The target is an acyl dehydratase from Actinomycetota.

Target sequence: MDARTYRVTRADLVAYAAASGDHNPIHQDEAVALSVGLPGVIAHGMYTLALVARYVDESVGHSGQIAELTAKFTKPVVVPAEGVEVVVEGELTESEGQRVVALTVTCNGEKVLGNPRAVLRA

Starting binder sequence: QHRWSDEEVLANPPKGSKFPQAQWIVSEAQVKKFGLGKKIAISVRVRVSDDGKTVEILVIVMRGADDDEVSEDADPNDPNVKVYIFRFRLPQ

Predicted complex (target, then binder):
Amino acid sequence: MDARTYRVTRADLVAYAAASGDHNPIHQDEAVALSVGLPGVIAHGMYTLALVARYVDESVGHSGQIAELTAKFTKPVVVPAEGVEVVVEGELTESEGQRVVALTVTCNGEKVLGNPRAVLRA
Amino acid sequence: QHRWSDEEVLANPPKGSKFPQAQWIVSEAQVKKFGLGKKIAISVRVRVSDDGKTVEILVIVMRGADDDEVSEDADPNDPNVKVYIFRFRLPQ
């Protein structure tokens, strides 16, 4: 499937914090993120996973097809004041009626999720 | 209360998202306390029920582990493994 690029901004993370209830200041306050040893403000891990789900829905052309989504949180998505781009690409395979998307998710050329994959409904 | 729209969040993240409780699954304080100062590896599995109305989130934290060592097959009885399970109904 074609790769897609998603722009992530600090305003997006503020909106996500309000919607999700995850107000950990490492996602909004650069001074706090730096004080705990992070390179800056980082996206919520679940926000990055939601981009993967969006990619799958957009690439298959409709929502509701994901039965299972798995990943490992391996590297933070650092979000500077000007925002950052996250690139998602998936390979759809089908065997015996089961559709699986093996994904690659990168930010600044580095993988940010480990073994991201989606299992689609039969 | 964990009210989370996994499908809505996964399909339509930020602004207007109904994903209020995702990070309450595994708080940073709980993960740091479990880690005891060691490296931790984190795996997440999200399942949507066959009727599309409920979501299960499984979070597996493994202390003293590299990222490639954590998996959904981790033994929950291993003292270096902590499993968090959250289930909630998707809003209509």

All structures and binding effects here are computed, not measured.

## Trial 1: D50E

The binder's loop residue D50 forms a salt bridge with target R121. With glutamate there, predicted binding is much weaker than for the starting design, which remains the reference. The variant cannot be placed reliably on the target. Since the charge is unchanged, side-chain length probably matters.

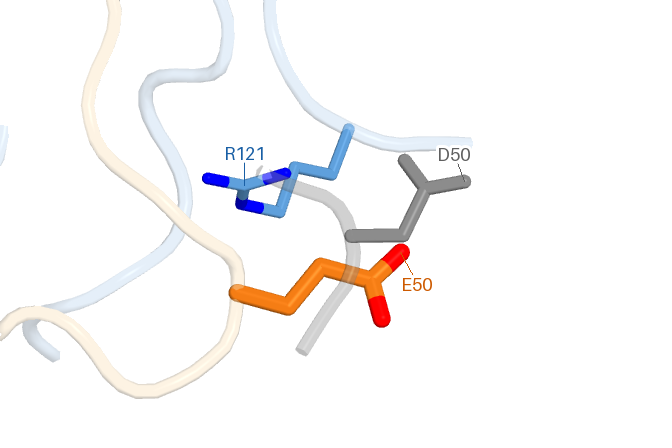
D50E beside target R121, with the old side chain gray, the new one orange and the target blue. In every panel, a dashed line is a polar contact in that particular model; the text counts only contacts that most of the models share.

## Trial 2: A11G

A11, in the binder's first helix, has no consistent target contact. The glycine variant is a much poorer predicted binder. No dependable pose emerges, perhaps because glycine's flexibility destabilizes the helix.

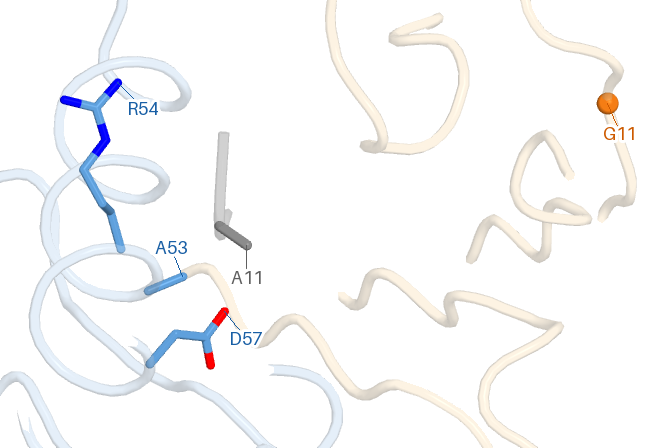
A11G with target A53, R54 and D57.

## Trial 3: V31Q

In the reference, V31 of the second helix makes no lasting contact with the target. Glutamine is predicted to weaken binding. The variant's placement is uncertain, and the contacts offer no explanation.

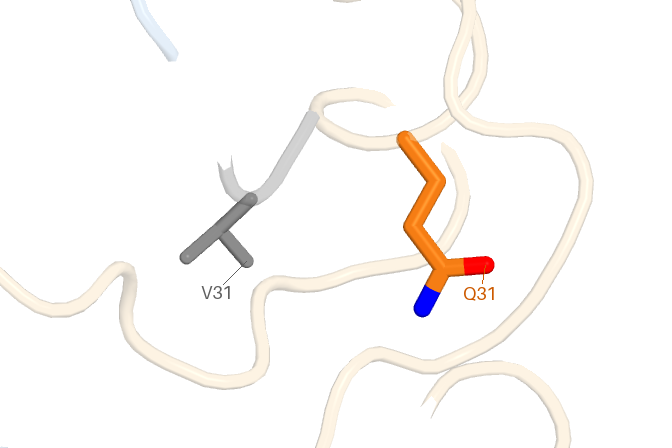
V31Q, with no target residue near enough to draw.

## Trial 4: L10F

Binder L10 rests against target A50 from the first helix. The swap is computed to be highly unfavorable. It gives no reliable complex; a rigid aromatic ring may be too bulky against this target helix.

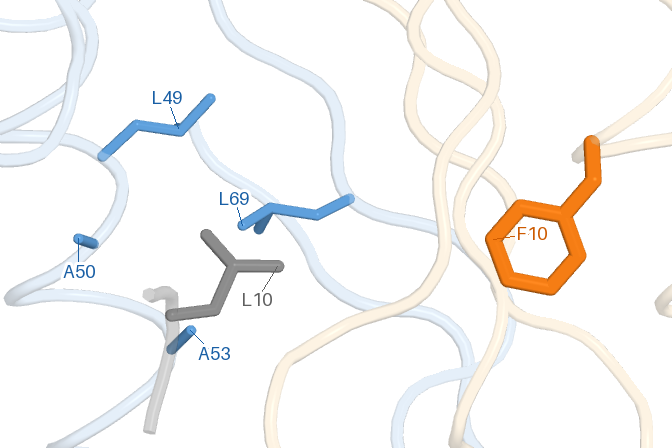
L10F with target L49, A50, A53 and L69.

## Trial 5: K18R

K18, in the binder's second helix, only grazes target A19. Predicted binding is far weaker with arginine. The charge is kept, yet the binding mode becomes uncertain, a result that so marginal a contact does not explain.

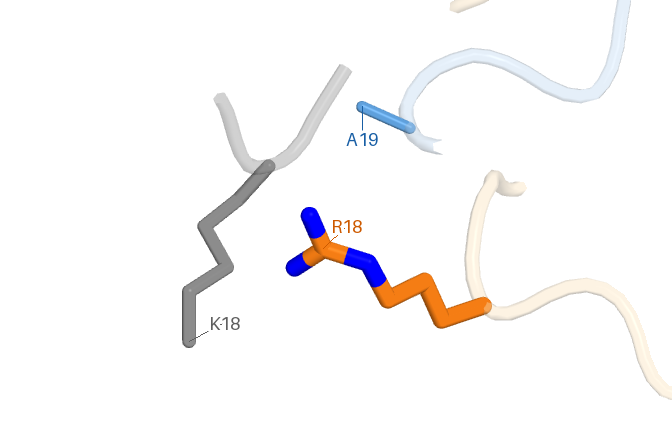
K18R near target A19.

## Trial 6: I42L

I42, on the binder's first strand, packs against target F73 and shares a backbone hydrogen bond with it. Leucine makes a much poorer predicted binder. No clear pose is found. Isoleucine branches close to the backbone, which may suit both the strand and the fit against F73.

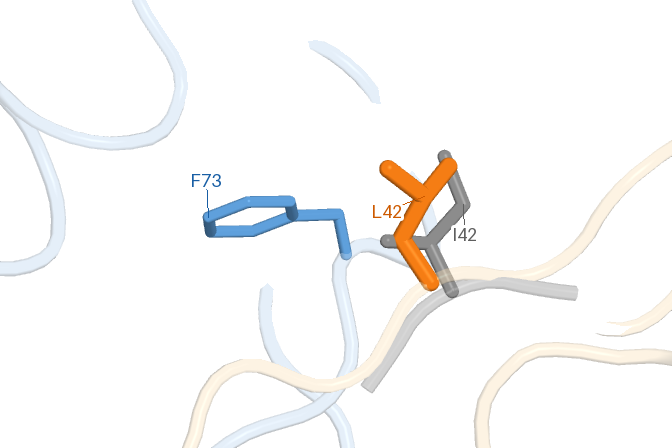
I42L beside target F73.

## Trial 7: D6M

D6 sits in the binder's first helix without a steady partner on the target. Methionine is predicted to strengthen binding greatly, and this variant becomes the reference.

M6 nestles against target A53, I66, E68 and L69. The pose shifts: binder E7 gains packing with target A53 and a salt bridge to R54, while binder F19 reaches target S20. A flexible nonpolar chain probably fills a largely hydrophobic patch where aspartate would be costly to bury, especially beside E68.

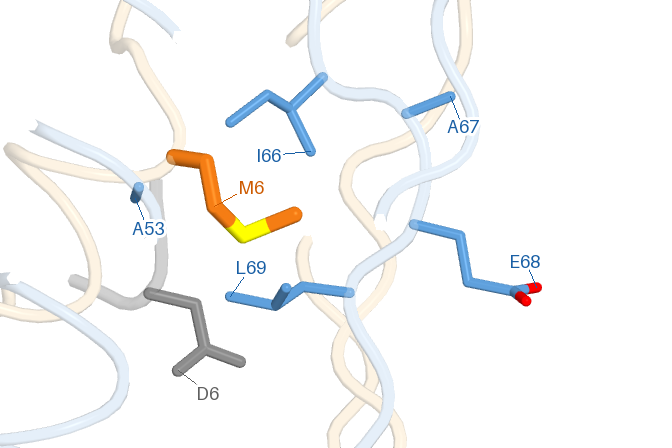
D6M with target A53, I66, A67, E68 and L69.

## Trial 8: S43L

S43, on the binder's first strand, brushes target A71 and K72. The leucine variant is a far better predicted binder, so the reference now carries D6M and S43L.

L43 lies against target T70 and K72, plausibly covering nonpolar parts of their side chains that serine cannot reach. The pose moves again. Binder P20, Q23 and V26 gain contacts with target G21, D22 and F73 respectively, while binder Q21 leaves D22.

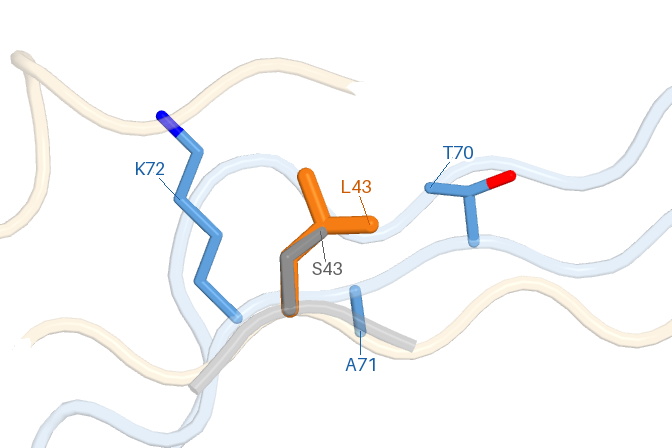
S43L with target T70, A71 and K72.

## Trial 9: N12V

The binder's loop residue N12 lightly touches target A19. Predicted binding is much weaker with valine. V12 finds no steady contact, binder E7 moves away from target A53 and D57, and binder F19 loses target S20. Asparagine may allow a loop shape that positions both neighboring helices.

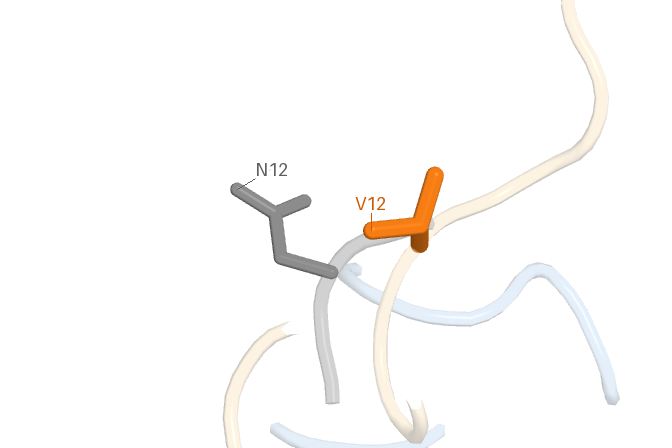
N12V, with no target residue in drawing range.

## Trial 10: L43I

In the reference, L43 covers target T70 and K72. Its isomer isoleucine is computed to be unfavorable, so leucine stays. I43 keeps K72 but loses T70, and binder F34 loses target F73. Of the three residues tried here, only leucine packs against both T70 and K72, suggesting that reach and shape matter beyond hydrophobicity.

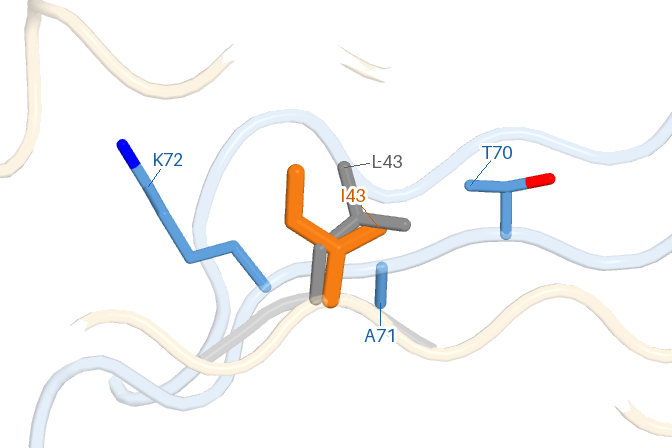
L43I with target T70, A71 and K72.

## Trial 11: F34H

F34, in the binder's second helix, lies along target F73, T74, K75 and P76. Histidine leaves predicted binding about the same and is not carried forward. It retains only K75 and P76, so the other two contacts appear dispensable at this position.

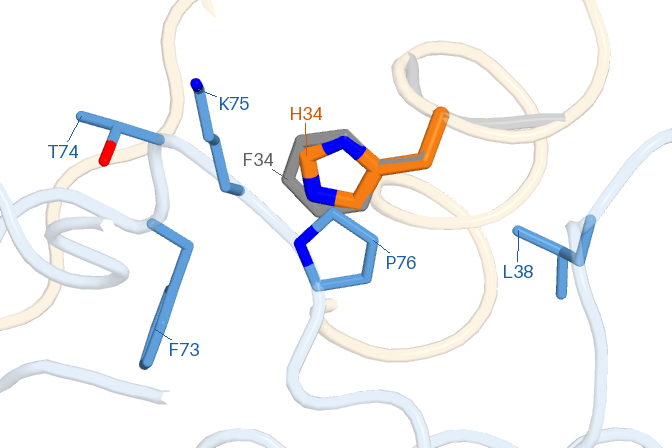
F34H with target L38, F73, T74, K75 and P76.

## Trial 12: S27W

From the second helix, binder S27 hydrogen-bonds to target D22 and H27 and touches N24. The swap is computed to be roughly neutral, and the reference keeps serine.

W27 hydrogen-bonds to target N24 and packs against N24 and I26. Binder K15 gains a hydrogen bond to the backbone of target A19, while binder Q30 loses target I42. The gains and losses may simply cancel.

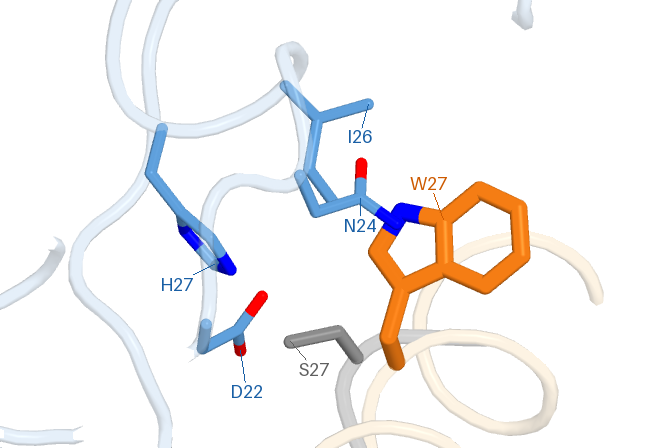
S27W with target D22, N24, I26 and H27.

## Trial 13: S49Y

The backbone of binder loop residue S49 hydrogen-bonds to target R121. Tyrosine gives a comparable predicted binder and is not kept. Y49 only skims R121; elsewhere, binder L10 gains target M46 and binder P13 loses target S20. The hydrogen bond may contribute little, or its loss may be offset.

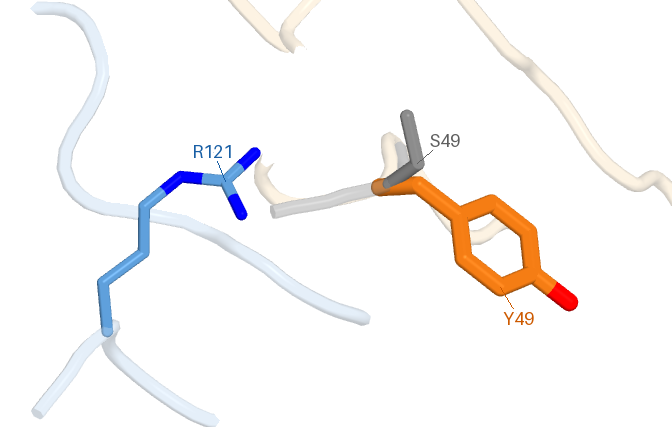
S49Y near target R121.

## Trial 14: W24Q

W24, in the binder's second helix, presses against the target loop at D22, H23 and N24. Glutamine is predicted to weaken binding sharply. The variant has no trustworthy pose, probably because a smaller polar chain cannot replace the ring's broad surface.

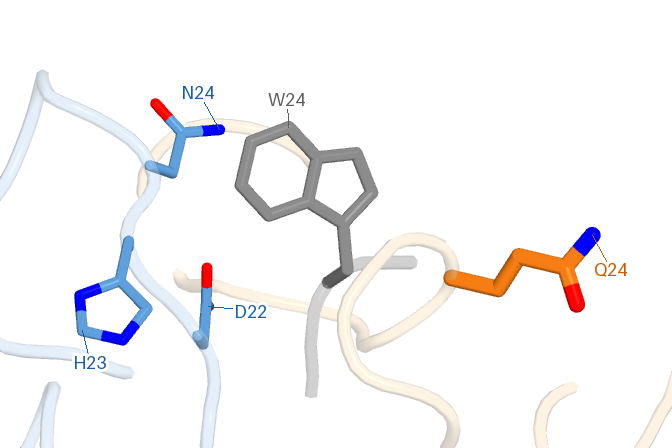
W24Q with target D22, H23 and N24.

## Trial 15: G35S

Binder G35, late in the second helix, makes glancing contact with target V36, G37 and L38. The serine variant is a far poorer predicted binder.

S35 holds no steady contact and the pose shifts, separating binder F19, P20 and Q23 from target S20, G21 and D22 respectively. Even a small side chain may crowd this spot or disfavor a backbone shape that glycine permits.

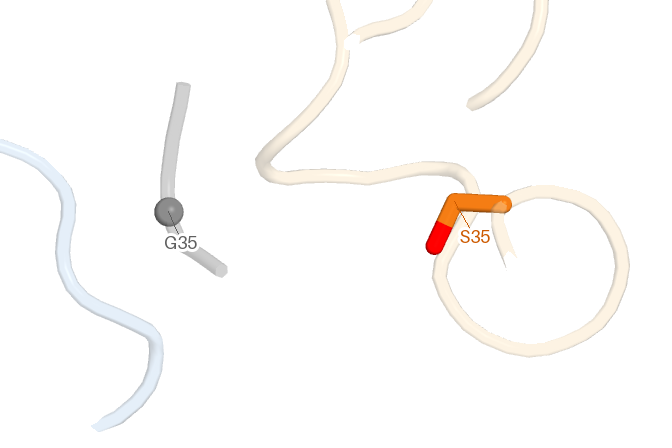
G35S, with no target residue close enough to show.

## Trial 16: A22I

A22, in the binder's second helix, just reaches target M46. Predicted binding is weaker with isoleucine.

I22 packs against target M46 and F73, but its neighbors rearrange. Binder Q21 gains target D22 and a hydrogen bond to the backbone of target G21. Binder P20 loses G21, and binder Q23 trades target D22 and M46 for N24. The added bulk seems to displace more useful contacts than it supplies.

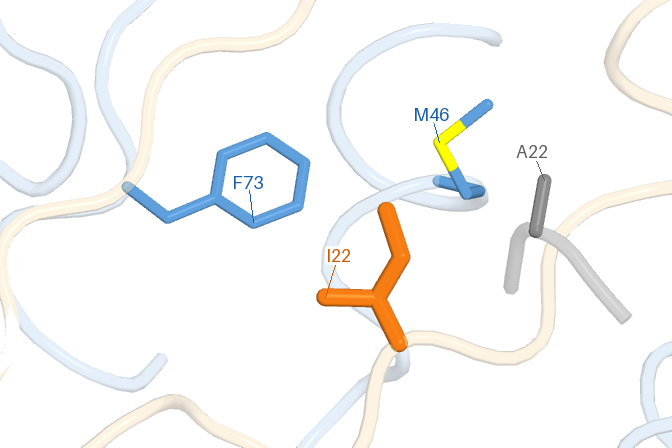
A22I with target M46 and F73.

## Trial 17: L36P

Binder L36, toward the end of the second helix, has slight contact with target V36. Proline makes little difference to predicted binding, and the reference stands. P36 touches V36 just as lightly, and binder L10 gains target M46. Proline may be tolerated because little helix remains to disrupt.

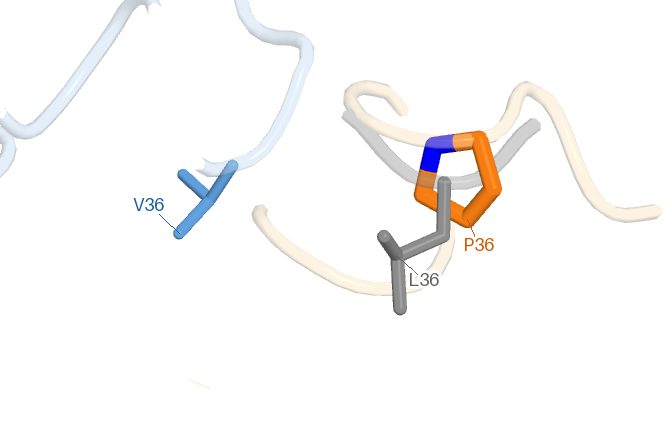
L36P near target V36.

## The final design and what the predictions favor

The best design carries D6M and S43L. It is a far better predicted binder than the start, with a confidently modelled interface.

Final binder sequence: QHRWSMEEVLANPPKGSKFPQAQWIVSEAQVKKFGLGKKIAILVRVRVSDDGKTVEILVIVMRGADDDEVSEDADPNDPNVKVYIFRFRLPQ

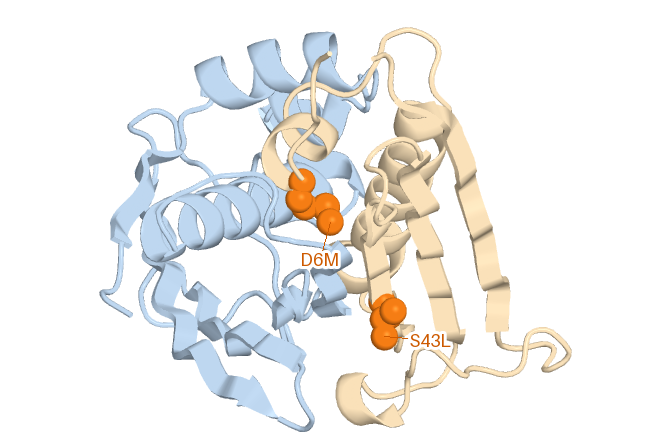
The final complex, with the target pale blue, the binder pale orange and the D6M and S43L side chains as orange spheres.

The predictions favor a binder strand that extends the target's sheet, with binder I42, V44, V46 and V48 making backbone hydrogen bonds to target F73, A71, L69 and A67. Shape matters along this strand: isoleucine is preferred at 42 and leucine at 43, and the two are not interchangeable. Binder R47 and D50 add salt bridges to target E68 and R121, with the shorter acid preferred at 50.

In the binder's first helix, they favor a flexible hydrophobic chain at 6 for the target patch around A53, I66 and L69, and leucine over phenylalanine at 10. In the second, they favor the broad ring of W24 against the target's D22–N24 loop, with binder Q23 hydrogen-bonding alongside. Binder positions 27, 34, 36 and 49 each tolerate the one alternative tried, without predicted gain.

Swaps to avoid include added bulk at binder A22 or G35, along with A11G, N12V, K18R and V31Q. All six replace residues with little or no target contact at the time of the trial, yet all weaken predicted binding, so sparse contact does not mean a position is free to change.